# Substitutions at a nanobody interface with a Henriciella protein

A tryptophan, set in a helix rich in charged side chains, marked the site studied on the target, an endonuclease domain-containing protein from Henriciella. All structures and outcomes described here were computed, and no affinity was measured.

Target sequence: MGLYKGKMFCFCSLMASRSQILRARQLRRDMTPAERLLWSILRTERFKPFHLRRQAPVDRWIVDFLSHRAQLVIEIDGETHSHEQDARRDRALKALGFDTLRFFNGDVWQNASGVADRIYDELSWRYSPHPDPPRERGGDAYG

Starting nanobody: QVQLQESGGGLVQAGGSLRLSCAASGNTFSIFPLGWYRQAPGKEREFVAAINSGGDTKYADSVKGRFTISRDNAKNTVYLQMNSLKPEDTAVYYCASWTGSYWGQGTQVTVSS

The predicted pose of the binder on its target:
Amino acid sequence: MGLYKGKMFCFCSLMASRSQILRARQLRRDMTPAERLLWSILRTERFKPFHLRRQAPVDRWIVDFLSHRAQLVIEIDGETHSHEQDARRDRALKALGFDTLRFFNGDVWQNASGVADRIYDELSWRYSPHPDPPRERGGDAYG
Amino acid sequence: QVQLQESGGGLVQAGGSLRLSCAASGNTFSIFPLGWYRQAPGKEREFVAAINSGGDTKYADSVKGRFTISRDNAKNTVYLQMNSLKPEDTAVYYCASWTGSYWGQGTQVTVSS
Repeated sequence: MGLYKGKMFCFCSLMASRSQILRARQLRRDMTPAERLLWSILRTERFKPFHLRRQAPVDRWIVDFLSHRAQLVIEIDGETHSHEQDARRDRALKALGFDTLRFFNGDVWQNASGVADRIYDELSWRYSPHPDPPRERGGDAYG
Repeated sequence: QVQLQESGGGLVQAGGSLRLSCAASGNTFSIFPLGWYRQAPGKEREFVAAINSGGDTKYADSVKGRFTISRDNAKNTVYLQMNSLKPEDTAVYYCASWTGSYWGQGTQVTVSS
């Protein structure tokens, strides 16, 4: 229990080896066009509070996008992805406390802003410590 | 765009039960978290209950223990089971996304004494 020594921190660094960090940096250069489009939205000011990372290591996996504090993984699947392999990966990440939002490349091409809104809603839920939803106009959550 | 459609409203006697449904459709079929808000005549709209994609729930204090929110991801549908209904629960009930980006048209619930 070395909690005095900077506390409960840094479990993200314990989950990523130096080798995984270097590999993740390499993979960021190889994002698909759909991932690049979505990232152009996810890196904006609207999403900065959630600390999203691309091509991020979680345990032995490298995921497309991650918010560690939200414990949320976001995956953009190509046509060649195996549904069975995805299910195994998602179960493994769930056992580590991470939920996965999964979209297809076509979802991003058809409606990138809608995909971003879905991600924003989930991040906002997970970052809210109180049961009330964030209010659209800073007051009651209705128009 | 995403469309939310409520159903299941109606007239019920105090102490009775109703189940509301919110079906989501459109380009983004898995809008989650989703929730319920209600507005009685002459009052401000208020939060009732919400559920995220993983099944975690949030409730207003006024409905805890009486209302249960649940979801069926395969049907893109969120349900609100309302038990032990009171006249004070009379309102139009709206389905909405957590951040308020999408709203349904509302369904009337009337609880007679």

In the starting model, that tryptophan, target Trp125, lay against binder Pro33 in CDR1, Ala50, Asn52 and Lys58 in CDR2, and Trp98 in CDR3. Along the same helix, target Asp117, Arg118, Asp121 and Glu122 formed hydrogen bonds with the binder. Each step applied several substitutions to the best design so far.

## Ile31His, Ile51Pro and Asn52Lys

According to the prediction, this variant bound far worse than the starting design and was discarded. Binder Asn52 had rested on target Trp125, whereas Ile31 and Ile51 had only grazed the target. The variant could not be placed reliably, so its contacts offered no explanation, although proline may have distorted the start of CDR2.

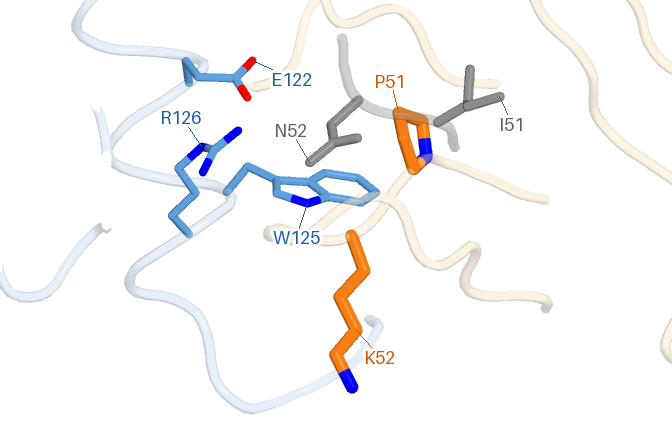
Asn52Lys and Ile51Pro are overlaid on the earlier pose, with old side chains gray, new ones orange, and target Glu122, Trp125 and Arg126 blue. Throughout, dashed lines are the polar contacts of just the one model drawn; some don't hold up in repeat predictions, and the text doesn't count them.

## Ile31Val, Ser53Phe and Ser101Thr

With these substitutions, predicted binding came out about equal to that of the starting design, which was retained. Binder Phe53 exchanged serine's hydrogen bond to target Glu122 for packing, Val31 made a backbone hydrogen bond to target Arg118, and Thr101 brushed target Asp121. The serine's bond was apparently either dispensable or compensated.

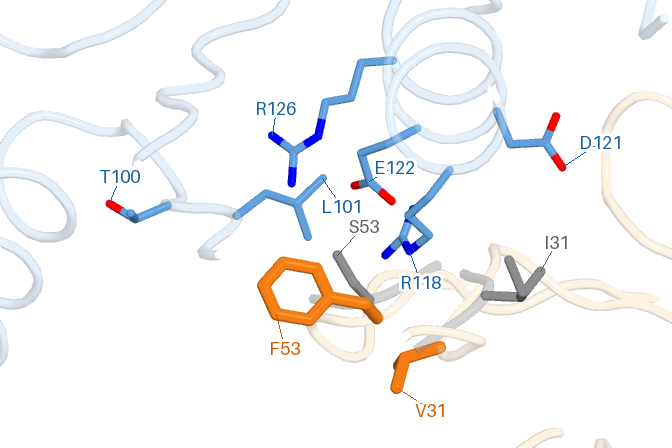
Ser53Phe and Ile31Val are shown with target Arg118, Asp121 and Glu122.

## Gly54Phe, Thr99Arg and Ser101Asp

Swapped into the starting design, these substitutions greatly boosted predicted binding, and all three were carried forward. Binder Gly54 had made no lasting contact, but Phe54 packed against target Glu122 and the target's strand residues Leu72, Asp99, Thr100 and Leu101. Binder Arg99 replaced a hydrogen bond to target Asp121 with a salt bridge, despite approaching the like charge of target Arg46. Binder position 101 had no stable partner before or after. Covering the leucines with an aromatic ring and pairing opposite charges could both have helped, but their shares were not separable.

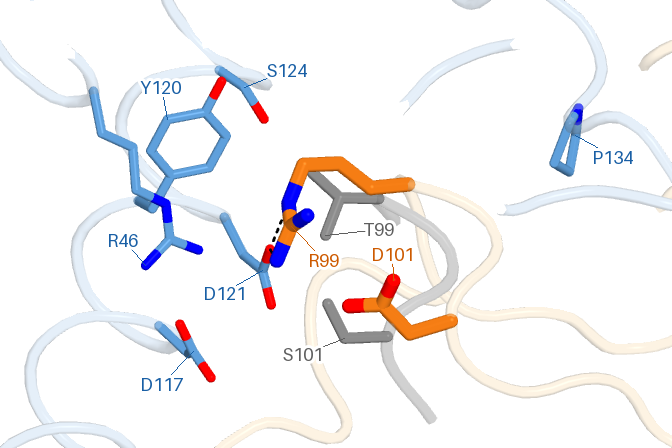
Thr99Arg and Ser101Asp are shown with target Arg46, Asp117, Tyr120 and Asp121.

## Phe29Gln, Ile51Tyr and Asn52Tyr

This variant was predicted to bind far worse than the best design so far and was set aside. Binder Phe29 had lain against target Asp107, Asn111, Gly114 and Val115, and Asn52 had hydrogen-bonded to target Glu122. Two adjacent tyrosines may have crowded CDR2 near target Trp125, though no trustworthy pose emerged to confirm this.

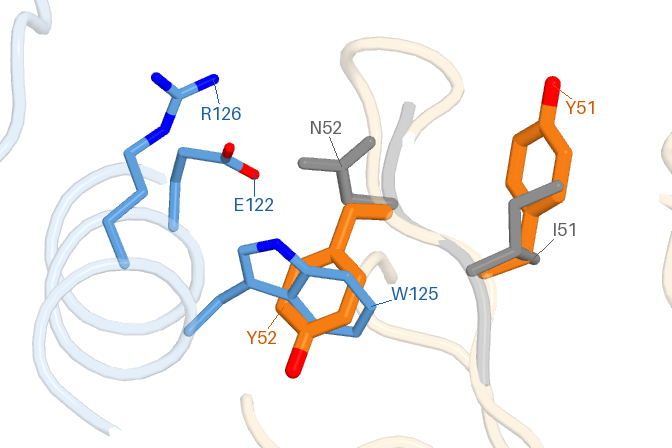
Asn52Tyr and Ile51Tyr are overlaid on the earlier pose beside target Glu122, Trp125 and Arg126.

## Ala50Ile, Thr57Trp and Lys58Asn

With this set, modelled binding came out much weaker than for the best design so far, and none was kept. Binder Lys58 had lain along target Trp125 and Pro131 and hydrogen-bonded to the backbone of target Ser128; the shorter Asn58 met target Pro129 and His130 instead. Binder Ile50 added target Pro131 to its Trp125 contact, and position 57 stayed marginal. Losing lysine's long chain or adding bulk at position 50 may have spoiled the fit around the target tryptophan.

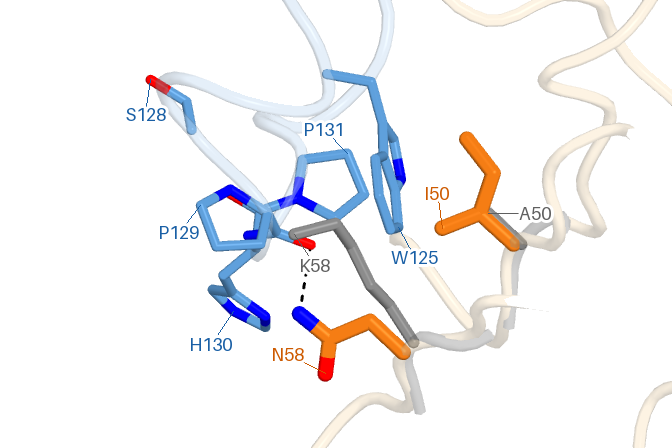
Lys58Asn and Ala50Ile are shown with target Trp125 and Ser128 through Pro131.

## Phe29Ser, Pro33Ala and Phe54Gly

Introduced into the best design so far, these substitutions impaired predicted binding and were dropped. Binder Ser29 and Gly54 kept none of the phenylalanines' contacts, and Ala33 retained target Trp125 but lost target Asp121. The binder shifted, breaking the hydrogen bond from its Asn52 to target Glu122. Reduced nonpolar packing was a plausible cause.

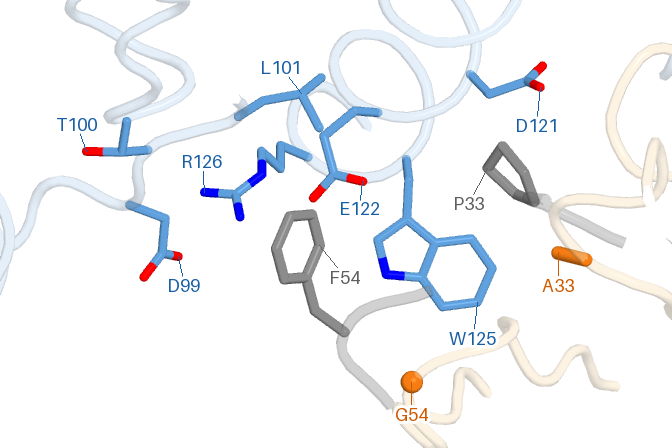
Phe54Gly and Pro33Ala are shown with target Leu101, Asp121, Glu122 and Trp125.

## Asp56Asn, Thr57Ile and Gly100Glu

According to the prediction, this variant bound far worse than the best design so far, which stood. Binder Asn56 removed a like-charge approach to target Asp99 and touched target Trp125, while Ile57 remained peripheral. Binder Gly100 had skimmed target Pro134; Glu100 found no partner, and Trp98 lost its hydrogen bond to target Ser124. These modest changes explained the large loss poorly, though CDR3 may have needed glycine's flexibility.

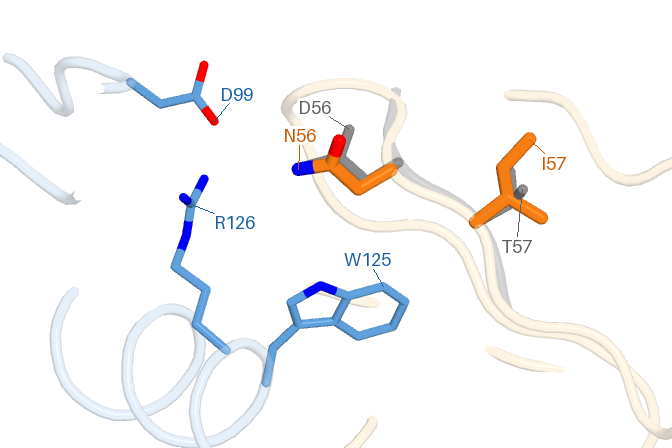
Asp56Asn and Thr57Ile are shown with target Asp99, Trp125 and Arg126.

## Pro33Ile and Ser53Pro

With this pair, predicted binding came out stronger than for the best design so far, and both were carried forward. Binder Ile33 kept proline's contacts with target Asp121 and Trp125, while Pro53 gave up serine's hydrogen bond, by then directed at target Arg118. Binder Phe29 and Trp98 lost some contacts, but the unchanged Ile31 settled against target Leu101, Phe103 and Arg118. The benefit may therefore have been indirect, through better seating of CDR1 on a hydrophobic patch.

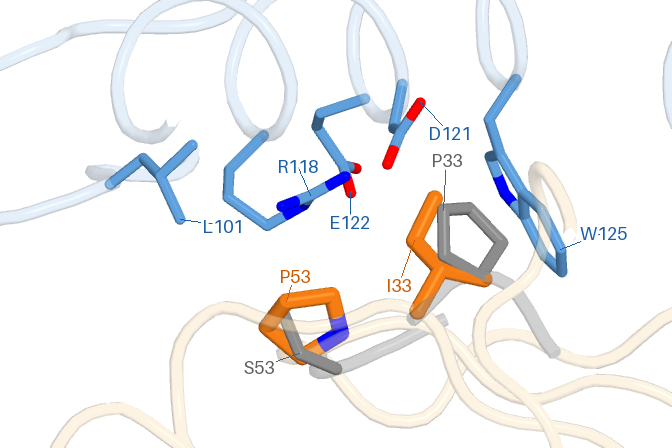
Pro33Ile and Ser53Pro are shown with target Leu101, Arg118, Asp121 and Trp125.

## Ile33Leu and Phe54Leu

Swapped into the best design so far, the two leucines severely impaired computed binding and were rejected. Binder Leu33 kept the same partners, but Leu54 retained only target Asp99. The pose moved, and binder Ile31 left its patch. Although hydrophobic, leucine seemed unable to cover the surface that the broad, flat ring had occupied.

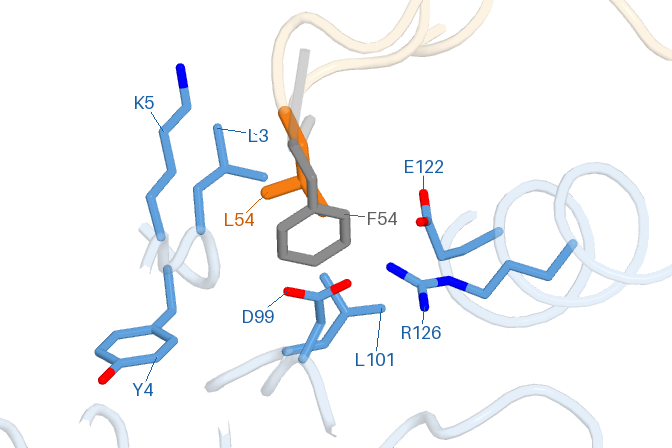
Phe54Leu is shown with target Asp99, Leu101 and Glu122.

## Phe29Asp, Ile33Ala and Asp101Tyr

The prediction had this variant binding far worse than the best design so far, and it was not kept. Binder Asp101 had by then formed a salt bridge with target Arg118, whereas Tyr101 merely brushed target Glu136. Binder Ala33 lost target Asp121, and Ile31 lost its packing as the pose changed. Binder position 29 made no lasting contact either way, so the other two substitutions were likelier causes.

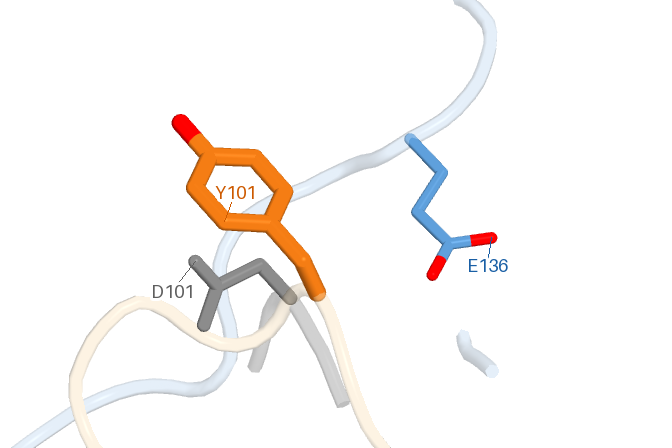
Asp101Tyr is shown near target Glu136, with the old binder overlaid on the new pose.

## Asn52Trp and Pro53Asn

With these substitutions, expected binding came out far weaker than for the best design so far, and both were discarded. Binder Asn52 had packed against target Glu122 and Trp125, hydrogen-bonding to the former, while Pro53 had made only glancing contact. No dependable pose was obtained, but an indole may have been too large for the asparagine's place.

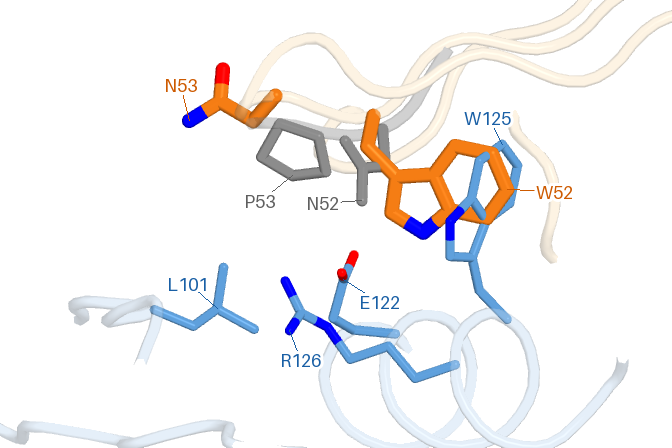
Asn52Trp and Pro53Asn are overlaid on the earlier pose beside target Leu101, Glu122 and Trp125.

## Phe54Leu and Tyr102Lys

Placed in the best design so far, this pair sharply reduced predicted binding and was dropped. Binder Leu54 again held only target Asp99, and Lys102 lost tyrosine's faint contact with target Arg118. In the altered pose, binder Phe47, Lys58 and Trp98 lost contacts with the target's proline-rich loop. A second large loss involving Leu54 pointed to the missing ring, without isolating it.

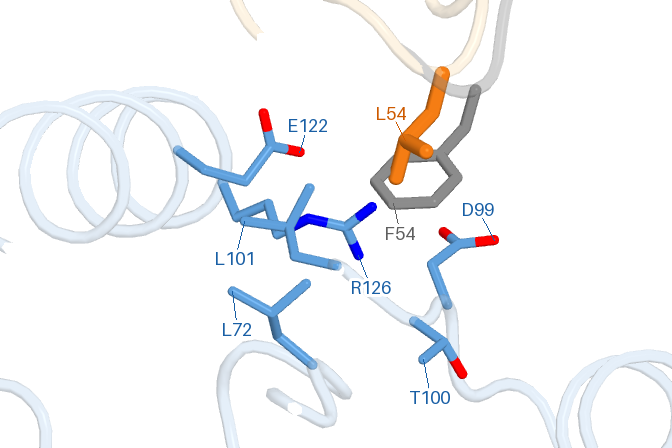
Phe54Leu is shown with target Leu72, Asp99, Thr100, Leu101 and Glu122.

## Asn52Met and Tyr102Gln

According to the prediction, this variant bound far worse than the best design so far, which was retained. Binder Met52 still touched target Trp125 but lost the hydrogen bond and packing with target Glu122, and Gln102 had no stable partner. The binder moved, dislodging its Ile31. Methionine's side chain cannot donate a hydrogen bond, suggesting that polarity mattered at position 52 as well as size.

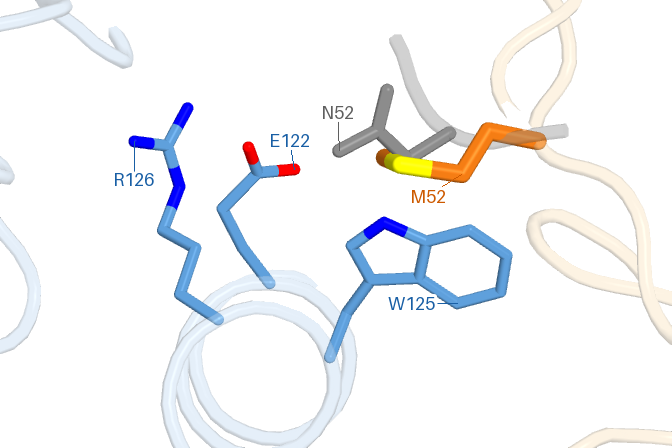
Asn52Met is shown with target Glu122, Trp125 and Arg126.

## Ile33Pro, Phe54Gly and Arg99Thr

With these reversions, modelled binding came out much weaker than for the best design so far, and none was adopted. Binder Gly54 lost the target's strands, Thr99 offered target Asp121 a hydrogen bond in place of the salt bridge, and Pro33 kept the same partners. The pose shifted and binder Ile31 again lost its packing, suggesting that this contact depended on support from other positions.

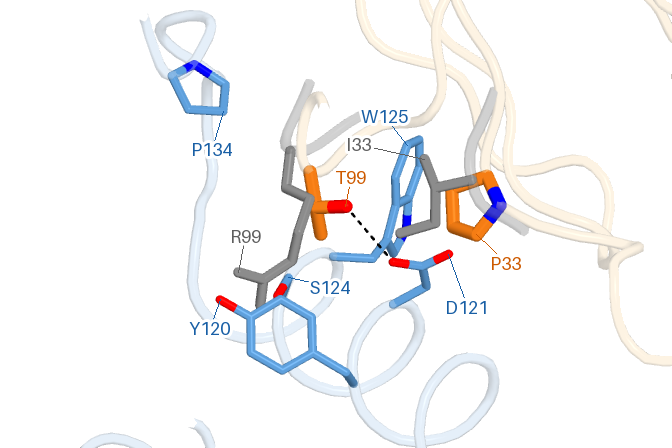
Arg99Thr and Ile33Pro are shown with target Tyr120, Asp121 and Trp125, with the old binder overlaid on the new pose.

## Ile51Leu and Asp101Gly

Swapped into the best design so far, these substitutions impaired predicted binding and were not kept. Binder position 51 only skimmed target Trp125 in either form. Binder Gly101 lost the salt bridge to target Arg118, which may have outweighed any relief from the nearby like charge of target Asp117. As the binder moved, its Ile31 lost target Phe103 and Arg118, and its Tyr37 lost target Pro133.

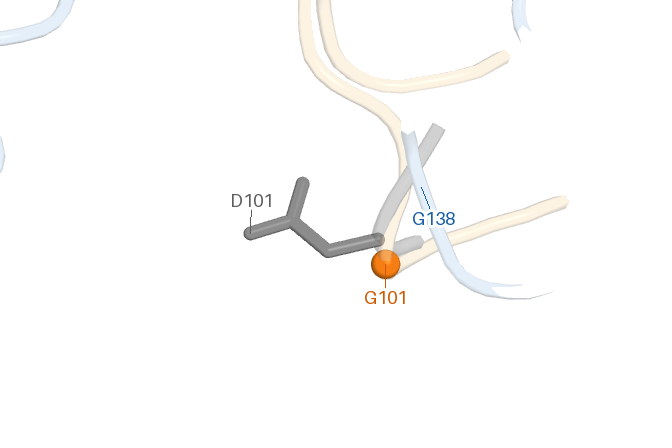
Asp101Gly is shown near target Gly138, with the old binder overlaid on the new pose.

## Pro33Ile, Ser53Pro, Gly54Phe, Thr99Arg and Ser101Asp together

The best design overall carried these five substitutions. Its interface was modelled with confidence, and it was predicted to bind far better than the starting nanobody.

Final sequence: QVQLQESGGGLVQAGGSLRLSCAASGNTFSIFILGWYRQAPGKEREFVAAINPFGDTKYADSVKGRFTISRDNAKNTVYLQMNSLKPEDTAVYYCASWRGDYWGQGTQVTVSS

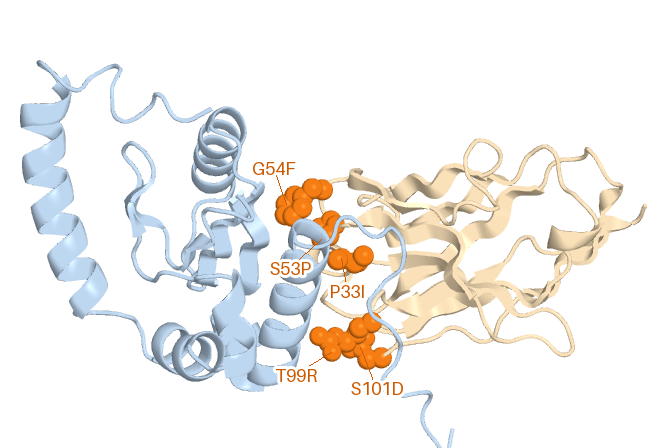
The final complex is shown with the target pale blue, the binder pale orange, and side chains that differ from the start as orange spheres.

Because no substitution was tested alone, preferences at single positions remained inferences. The predictions favored hydrophobic cover for the target's strands, supplied by an aromatic ring at binder position 54 and by Ile31, which packed there once Ile33 and Pro53 were present. They favored surrounding target Trp125 with binder Ile33, a small Ala50, a long Lys58 and Trp98, with the compact amide of Asn52 also bonding to target Glu122. Binder Arg99 and Asp101 supplied opposite charges for target Asp121 and Arg118, respectively, while the binder's framework aromatics Tyr37 and Phe47 rested on the proline-rich loop.

The predictions disfavored variants with larger side chains at binder position 52, leucine or glycine at 54, alanine at 33, or tyrosine or glycine at 101. On thinner evidence, they also argued against enlarging Ala50, shortening Lys58 or replacing Gly100 in the binder.